The target was a STAS/SEC14 domain-containing protein from Paraglaciecola: MIFTQHHRLDLTNKVVIVEAVGHVEHVDNMEIVLKKAINLAHVHNLKGILLDLSEVELSYDNVRLMDILLRMRDEDWLGLLRVARLLPKVDLGHTHALIADISQKFSLPIRNFESKSKAIAWLLYNYER

The starting binder was an antibody Fv: VH: EVQLVQSGAEVKKPGESLKISCKGSGYDFTEYTIGWVRQMPGKGLEWMGDINPEFGYSYYSEKFKVQVTISADKSISTAYLQWSSLKASDTAMYYCARGLGRRSRIFDYWGQGTLVTVSS VL: DIVMTQTPLSLSVTPGQPASISCRSSQSLQFGVRRNLLHWYLQKPGQSPQLLIYEASKRAEGVPDRFSGSGSGTDFTLKISRVEAEDVGVYYCMQSFTFERTFGQGTKVEIK

Here is the predicted structure of the unmutated complex.
């Protein structure tokens, strides 16, 4: 299955929306997608990123995933942005859970959601705590 | 001063195994990645993979991930590139290189290279 | 993979004259404010590569100021303001935007 992606701006909710479909076997595909979303969010002064991964299958290794998450933290890629990851309704893999676990350990504002409306609500929530 | 010293040139036959080395000195070996770069005769540079010496995790280019093994022994500040069964097409110069910063993908210091010749 | 294309592939320069090498990527290498993950290396005859310019425009330690880098996004240039004999060799661009690093084909610089 060929991986395709589309980035768009939701100016009403002040988020970048990434709509992706397919099988991701190479971590670079997701890194490219994420960096583009981060660039767009910063250039347009948006609040967050919604990664719609509901039709995406991930199968890349955990070491490359760890490398990206460590770089994201150490180089402060996100700044004040949040990343909501909208998952397939049935997730048979462990990669999404691992991303959530590592993100929590690294204090990265990255969370998994099964509902688009809940994801957007979290992206818009005031997190000045 | 930062130095990367590689093992000497190798002449091998197809099907033989080989392990070449890269010894780092003048810095904390475990704080930087070591990458491997191939240069085939008369050709350009190709990134092969990296290793994090602290934890021994290796990262491979898709082109090379089933062809070589990258490892390290942090107790002697040495990284390794190895083949289980060499092919004539593995004839090349192989460089090790250190990352510019702690997790940098940019190489600042390079070894002198190890020429591997594989011929019948 | 991100494809890196260099032009020219070969360049003959009179000593003391400027030289310019172009590198084009198949997609933007910009990440963050004015950071471009494009780097330049020089491989002198019989030597290992050495880092000249990183992040498009930053000179590596010990690199003479006659070397400068510029460009953003997909188009990048390395300039040598006055070529000297020790500048001969093959110049490579490399992207680090992704995990899978890729080099350009190289530009051979010679003195004529």
């Amino acid at each position: 299955m060929i991986f395709t992606q589309h980035h768009r701006l939701d100016l009403t909710n002040k988020v970048v929306i990434v709509e992706a479909v397919g099988h991701v076997e190479h971590v670079d595909n997701m890194e490219i997608v994420l960096k583009k979303a981060i660039n767009l969010a910063h250039v347009h002064n948006l609040k967050g990123i919604l990664l719609d991964l509901s039709e995406v299958e991930l199968s890349y290794d955990n070491v490359r995933l760890m490398d990206i998450l460590l770089r994201m933290r150490d180089e402060d890629w996100l700044g004040l942005l949040r990343v909501a990851r909208l998952l397939p309704k049935v997730d048979l893999g462990h990669t999404h859970a691992l991303i959530a676990d590592i993100s929590q350990k690294f204090s990265l504002p990255i969370r998994n959601f099964e509902s688009k409306s809940k994801a957007i609500a979290w992206l818009l929530y005031n997190y000045e705590r | 001063e930062v130095q990367l010293v590689q093992s000497g040139a190798e002449v091998k036959k197809p099907g033989e195994s080989l392990k070449i080395s890269c010894k780092g000195s003048g810095y904390d070996f475990t704080e930087y990645t070591i990458g491997w770069v191939r240069q085939m005769p008369g050709k350009g540079l190709e990134w092969m993979g990296d290793i994090n010496p602290e934890f021994g995790y290796s990262y491979y280019s898709e082109k090379f991930k089933v062809q070589v093994t990258i490892s390290a022994d942090k107790s002697i500040s040495t990284a390794y590139l190895q083949w289980s069964s060499l092919k004539a097409s593995d004839t090349a110069m192989y460089y090790c290189a250190r990352g510019l910063g702690r997790r940098s993908r940019i190489f600042d210091y390079w070894g002198q290279g190890t020429l591997v010749t594989v011929s019948s | 993979d991100i494809v890196m294309t260099q032009t020219p592939l070969s360049l003959s320069v009179t000593p003391g004259q400027p030289a310019s090498i172009s590198c084009r990527s198949s997609q933007s290498l910009q990440f963050g404010v004015r950071r471009n993950l494009l780097h330049w290396y020089l491989q002198k005859p019989g030597q290992s590569p050495q880092l000249l310019i990183y992040e498009a425009s930053k000179r590596a330690e010990g690199v003479p100021d006659r070397f400068s880098g510029s460009g953003s996004g997909t188009d990048f240039t390395l300039k040598i303001s006055r070529v000297e004999a020790e500048d001969v060799g093959v110049y490579y661009c490399m992207q680090s935007f992704t995990f899978e690093r890729t080099f350009g084909q190289g530009t051979k610089v010679e003195i004529k």

The site was largely helical. The light chain (LC) mainly faced target residues Asp28 to Asn39 and the loop residue Trp77, while the heavy chain (HC) mainly covered Val63 to Glu75, where hydrophobic side chains lay among acids and arginines. Binder residues carry an HC or LC label, target residues carry none, and numbering is sequential along each chain. All structures and outcomes were computational predictions, untested by experiment.

The first variant was LC F99T, in CDR-L3, where the phenylalanine rested against Arg64 and made backbone hydrogen bonds to Asp28 and Glu31. According to the prediction, it bound worse than the starting design, which remained the baseline. Threonine touched and hydrogen-bonded to Asp28, but the Glu31 and Arg64 contacts disappeared, as did a salt bridge from HC Glu62 to Arg64. In this setting, the losses probably outweighed the gain.

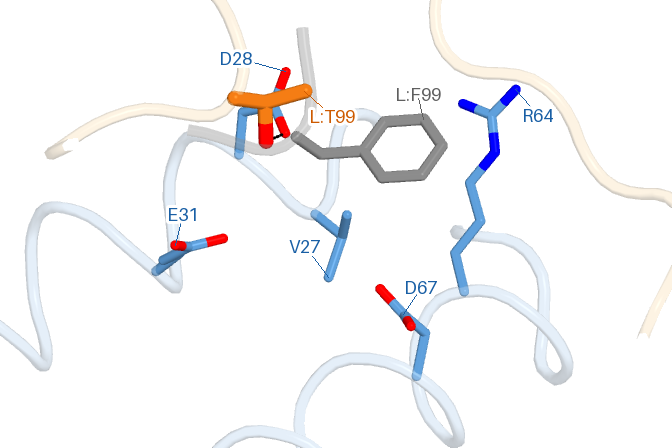
LC F99T near Asp28, Glu31 and Arg64, with the old side chain gray, the new one orange and target residues blue. Only one of the repeated predictions is pictured each time, with dashes for its possible hydrogen bonds; some don't hold up in repeat predictions, and the text doesn't count them.

LC T98V altered the adjacent threonine, which lay against Asp28 and Ile32 and hydrogen-bonded to Asp28. The model indicated that this likely enhanced binding, and the variant became the baseline. Valine kept both packing contacts without the hydrogen bond, suggesting that a methyl group suited the surroundings of Ile32 better than a hydroxyl.

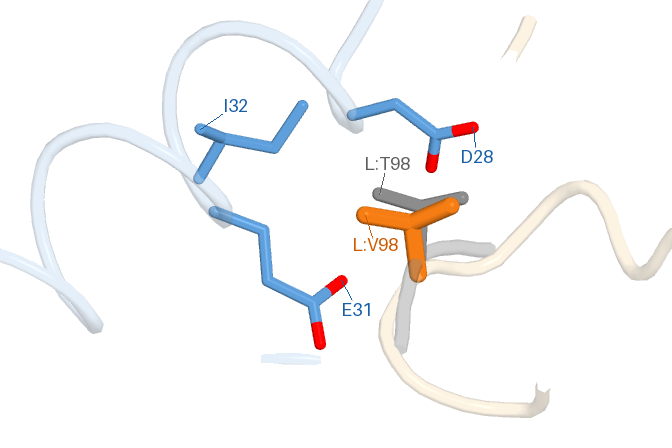
LC T98V beside Asp28, Glu31 and Ile32.

HC Y59K + LC F31V + LC E100K replaced a tyrosine on Val63 and Asp67, a phenylalanine on Lys35, Ile38 and Trp77, and a glutamate with a backbone bond to Asp28. In short, binding was expected to be far worse. The complex could not be modelled reliably, so the cost could not be divided between the two lost rings and the added positive charge.

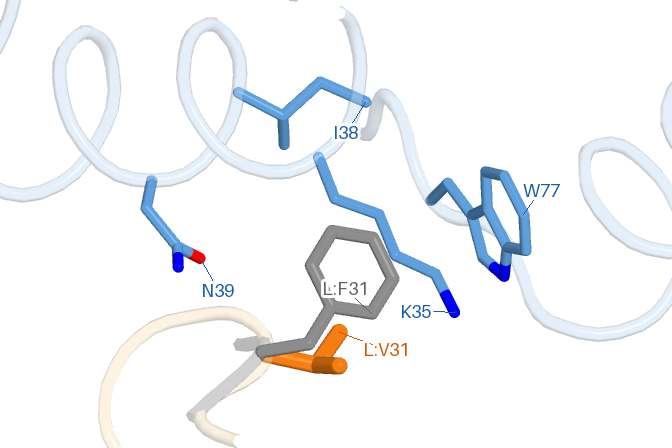
LC F31V, overlaid on the baseline pose, near Lys35, Ile38 and Trp77.

In HC F55Y + HC Y57L + HC R103S, the original phenylalanine had no stable contact, the tyrosine touched Val63, and the CDR-H3 arginine lay along Leu70 and Arg71 and paired with Asp74. Introduced together, these mutations were a predicted improvement and were carried forward. HC Ser103 kept a backbone bond to Arg71, fitted against Arg71 and Asp74, and hydrogen-bonded to Glu75. In CDR-H2, HC Tyr55 only grazed Arg73, and HC Leu57 brushed Met66 and Leu70. A small neutral residue may have sat comfortably among the target's arginines, but no single mutation could be credited.

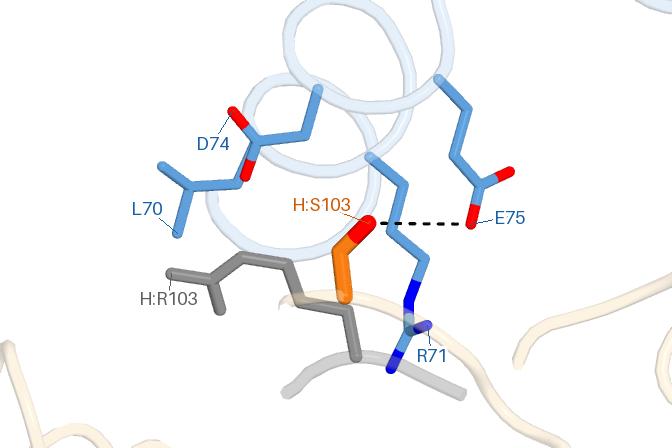
HC R103S beside Arg71, Asp74 and Glu75.

HC S103R + HC R105M + LC R101Y reverted that serine and removed two arginines near Arg71, the HC one salt-bridged to Glu31 and Asp67. The variant was predicted to bind far worse than the baseline and gave no dependable structure. Methionine cannot form those salt bridges, which offered one plausible explanation.

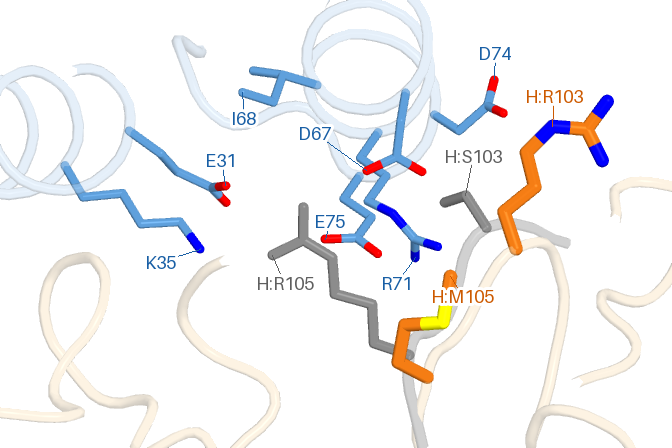
HC S103R + HC R105M, overlaid on the baseline pose, near Glu31, Asp67, Arg71 and Asp74.

HC S103R + LC G32M + LC V98I combined the same reversion with mutations of a glycine bonded to Asn39 and the valine on Asp28 and Ile32. Judging from the model, they likely had little net effect and were not retained. HC Arg103 regained its Asp74 salt bridge but approached the like-charged Arg73. LC Met32 reached His42 and Trp77, and LC Ile98 packed as valine had. The changes may have been individually minor or may have cancelled out.

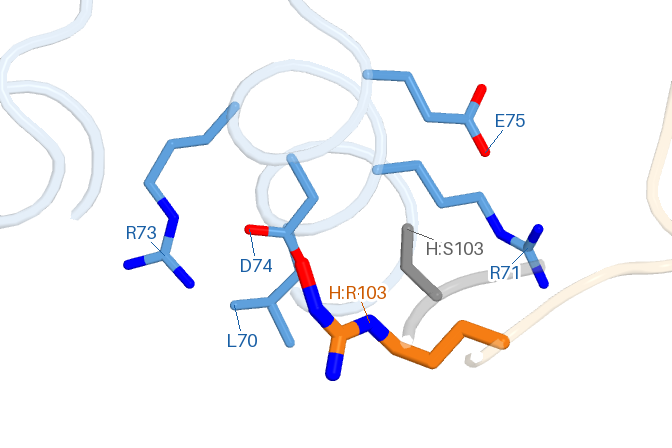
HC S103R near Arg71, Arg73, Asp74 and Glu75.

HC G99T + LC F99T changed a CDR-H3 glycine with no stable contact and revisited the phenylalanine, which now touched Val27, Arg64 and Asp67. The computed verdict was better binding, and both mutations joined the baseline. LC Thr99 hydrogen-bonded to Asp28 and Arg64 and nestled against Ile68, while HC Tyr59 gained hydrogen bonds to Asp67 and Arg71. HC Arg105 lost its bridge to Asp67, and HC Thr99 made no lasting contact. Since LC F99T alone had been unfavorable, its value probably depended on HC G99T or the mutations adopted meanwhile, unless HC G99T supplied the gain indirectly.

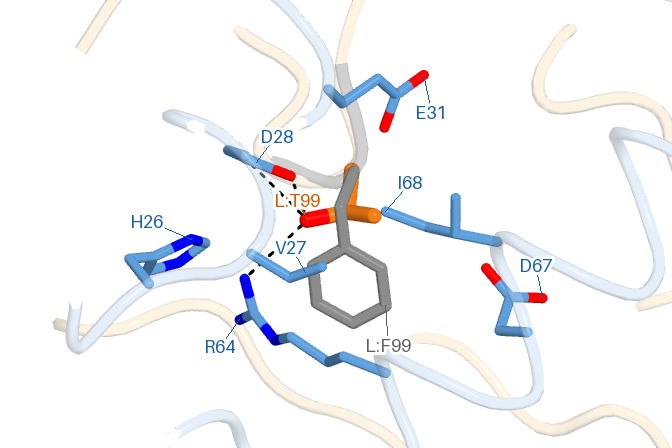
LC F99T among Asp28, Arg64, Asp67 and Ile68.

HC Y55L + HC Y59H + LC R35I replaced a tyrosine now resting on Leu70, the tyrosine bonded to Asp67 and Arg71, and an arginine paired with Glu75. In this binder, the combination was a predicted setback. HC Leu55 scarcely reached Leu70, HC His59 met Arg64 and Asp67 without hydrogen bonds, and LC Ile35 had no stable partner. Any of these losses could have contributed.

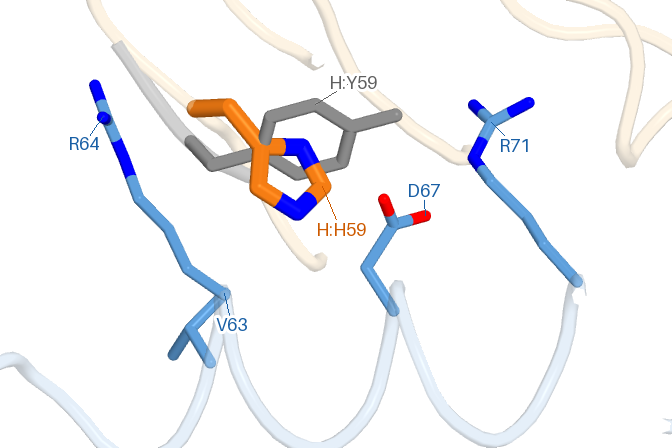
HC Y59H near Val63, Arg64, Asp67 and Arg71.

HC S104N + LC F97L altered a serine with a backbone bond to Arg71 and a CDR-L3 phenylalanine lying across Ile32 and Lys35. The prediction placed its binding far below the baseline's. HC Asn104 lost that bond and only skimmed Glu75, while LC Leu97 retained just a backbone bond to Lys35. With HC Tyr59 and HC Ser103 also losing their bonds to Arg71, the variant appeared to have loosened both chains' hold in the model.

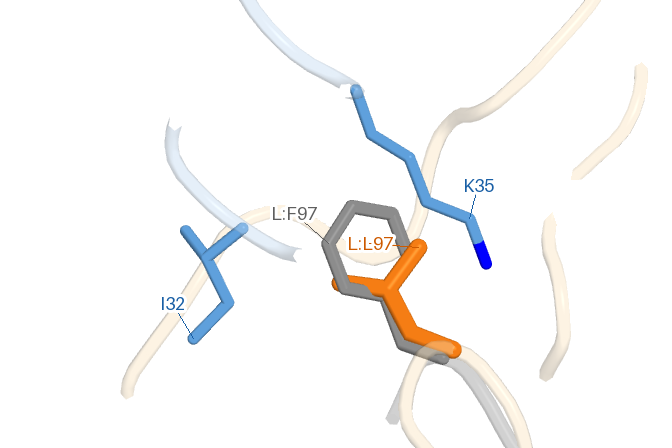
LC F97L beside Ile32 and Lys35.

HC L57F enlarged a leucine that sat against Val63 and Met66. From what the model showed, it likely left binding unchanged, and leucine was kept. Phenylalanine touched the same two residues, so this hydrophobic patch seemed to accept either shape without rewarding extra bulk.

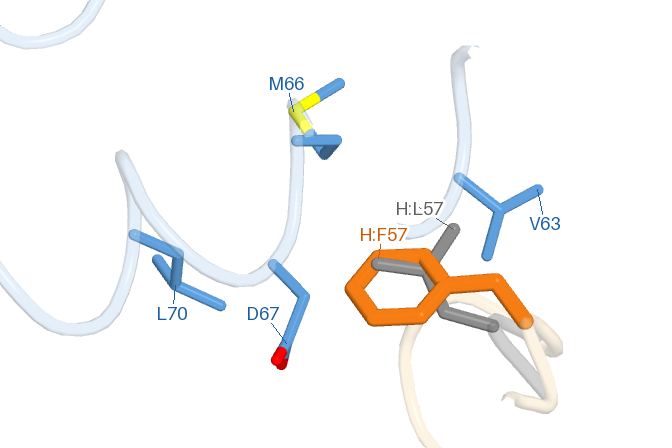
HC L57F beside Val63 and Met66.

HC R105Y exchanged the CDR-H3 arginine that paired with Glu31 and leaned on Arg71, with Lys35 also close. Put briefly, predicted binding was worse. Tyrosine hydrogen-bonded to Asp67 and Arg71, but the salt bridge was gone, and HC Tyr59 and HC Ser103 lost their bonds to Arg71. Pairing with Glu31 apparently justified a positive charge even among basic neighbors.

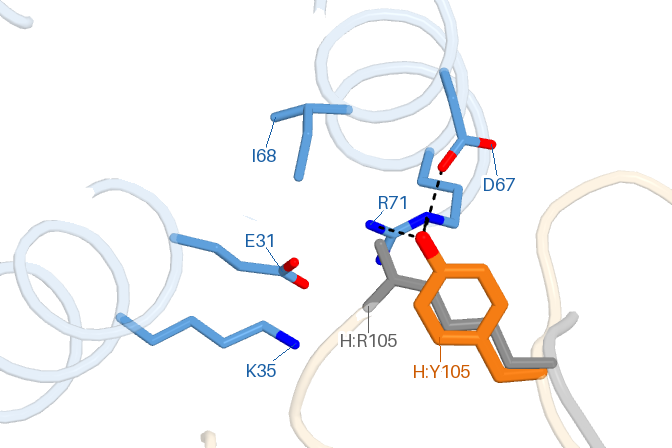
HC R105Y among Glu31, Lys35, Asp67 and Arg71.

HC Y55L, now made alone, removed the aromatic ring on Leu70. Introduced into the baseline, it was a computed setback for binding. Leucine made only glancing contact with Val63 and Asp67, and nearby interactions rearranged, with framework residue HC Tyr60 losing its backbone bond to Arg64. The ring's longer reach may have helped to seat CDR-H2 on the helix.

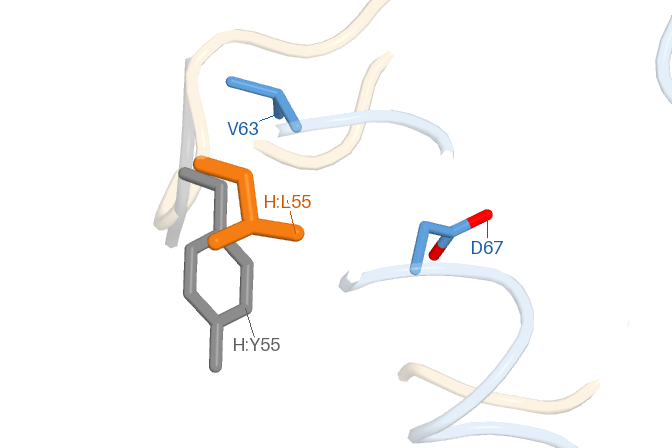
HC Y55L near Val63 and Asp67, with the baseline binder overlaid on the variant's pose.

LC F31S + LC R35N replaced two CDR-L1 residues, the phenylalanine against Lys35, Ile38 and Trp77 and the arginine bridging to Glu75. According to the prediction, this variant bound far worse. Neither smaller polar residue held a contact, the binder shifted, and LC Gln30 and LC Gly32 lost their backbone bonds to Asn39. One or both original side chains probably anchored the loop.

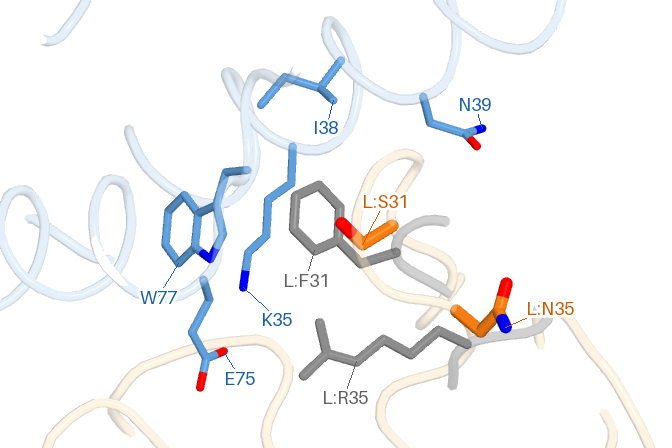
LC F31S + LC R35N near Lys35, Ile38, Glu75 and Trp77.

HC D50E lengthened a CDR-H2 aspartate that only just reached Arg71. The model suggested no appreciable effect on binding, and the baseline stood. Glutamate formed a salt bridge with Arg71 but came near the acidic Asp67, and HC Tyr59 lost its Arg71 bond, plausibly offsetting the gain.

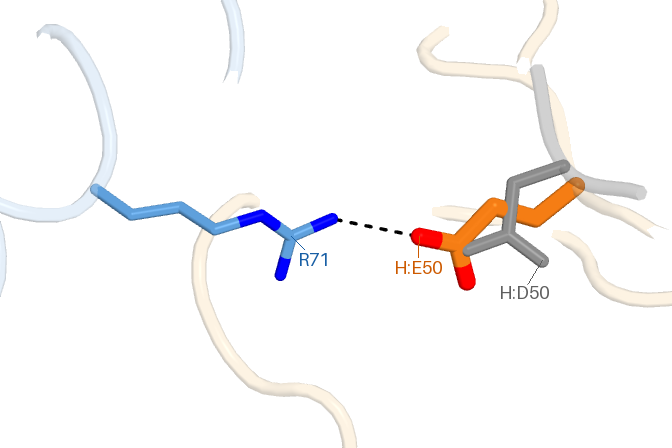
HC D50E beside Arg71.

HC Y55N + HC R105Y + LC F31Y changed the tyrosine on Leu70, the arginine paired with Glu31 and the phenylalanine by Ile38 and Trp77. The predicted result was much weaker binding. No trustworthy pose emerged, and because other variants had already suggested a cost at both HC positions, the effect of the added LC hydroxyl remained unclear.

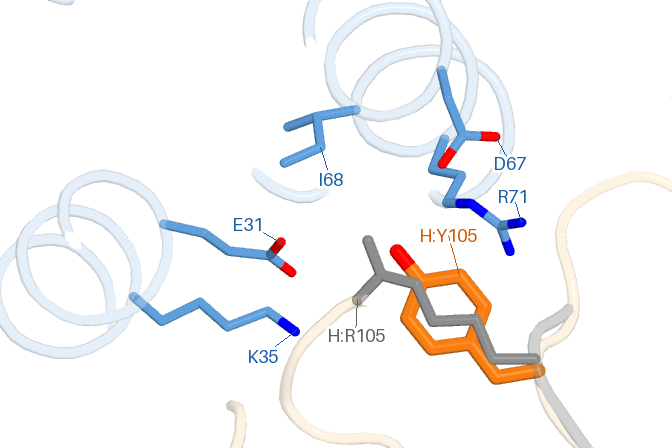
HC R105Y, overlaid on the baseline pose, near Glu31, Asp67 and Arg71.

LC T99R replaced the threonine that linked Asp28 and Arg64 and touched Ile68. In this binder, the mutation was a predicted loss for binding. Arginine formed a salt bridge with Asp28 but gave up the Ile68 contact and brought positive charge beside Arg64. A compact hydroxyl-bearing residue seemed better suited to lying between opposite charges.

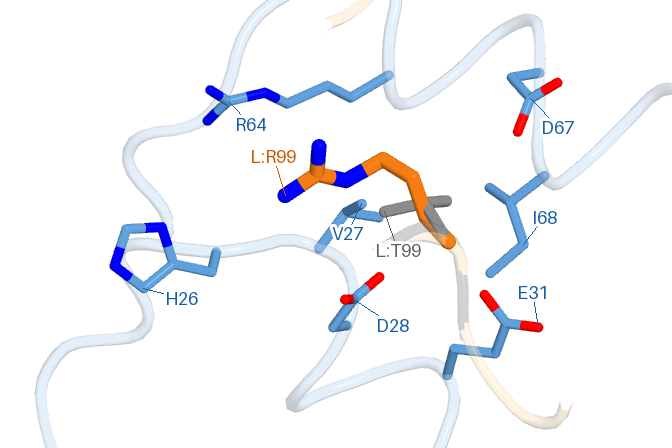
LC T99R among Asp28, Arg64 and Ile68.

HC Y59N + LC F31D + LC F97R removed the tyrosine bonded to Asp67 and Arg71 and both phenylalanines flanking Lys35. The variant was predicted to bind far worse than the baseline. Its placement was too uncertain to reveal contacts, although exchanging three rings for polar or charged groups probably sacrificed substantial packing.

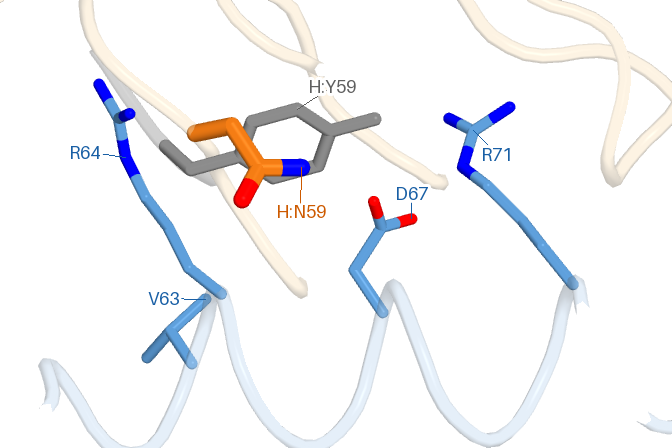
HC Y59N, overlaid on the baseline pose, near Val63, Asp67 and Arg71.

The best design overall thus carried HC F55Y + HC Y57L + HC G99T + HC R103S + LC T98V + LC F99T. It had a confidently modelled interface and was predicted to bind far better than the start.

Its sequence was: VH: EVQLVQSGAEVKKPGESLKISCKGSGYDFTEYTIGWVRQMPGKGLEWMGDINPEYGLSYYSEKFKVQVTISADKSISTAYLQWSSLKASDTAMYYCARTLGRSSRIFDYWGQGTLVTVSS VL: DIVMTQTPLSLSVTPGQPASISCRSSQSLQFGVRRNLLHWYLQKPGQSPQLLIYEASKRAEGVPDRFSGSGSGTDFTLKISRVEAEDVGVYYCMQSFVTERTFGQGTKVEIK

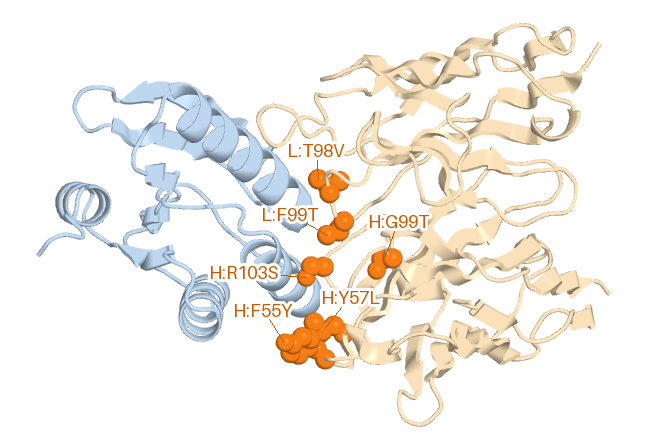
The final complex, with the target pale blue, the binder pale orange and side chains differing from the start as orange spheres.

Taken together, the predictions favored aromatic residues on the target's exposed nonpolar surfaces: HC Tyr55 on Leu70, LC Phe31 on Lys35, Ile38 and Trp77, LC Phe97 on Ile32 and Lys35, and HC Tyr59 on Val63, with hydrogen bonds to Asp67 and Arg71. Of these, only HC Tyr55 was tested in isolation. The predictions preferred valine to threonine at LC position 98 and accepted leucine or phenylalanine at HC position 57. Where target charges were mixed, they favored the small hydroxyl-bearing HC Ser103 and LC Thr99, each adopted only alongside other mutations. They also supported keeping HC Arg105 opposite Glu31 and, less directly, LC Arg35 opposite Glu75. The changes to avoid, by these predictions, were shrinking the four aromatic anchors, disturbing the backbone bonds to Asn39 and Arg71, and adding a salt bridge at the price of a nearby like charge and existing contacts.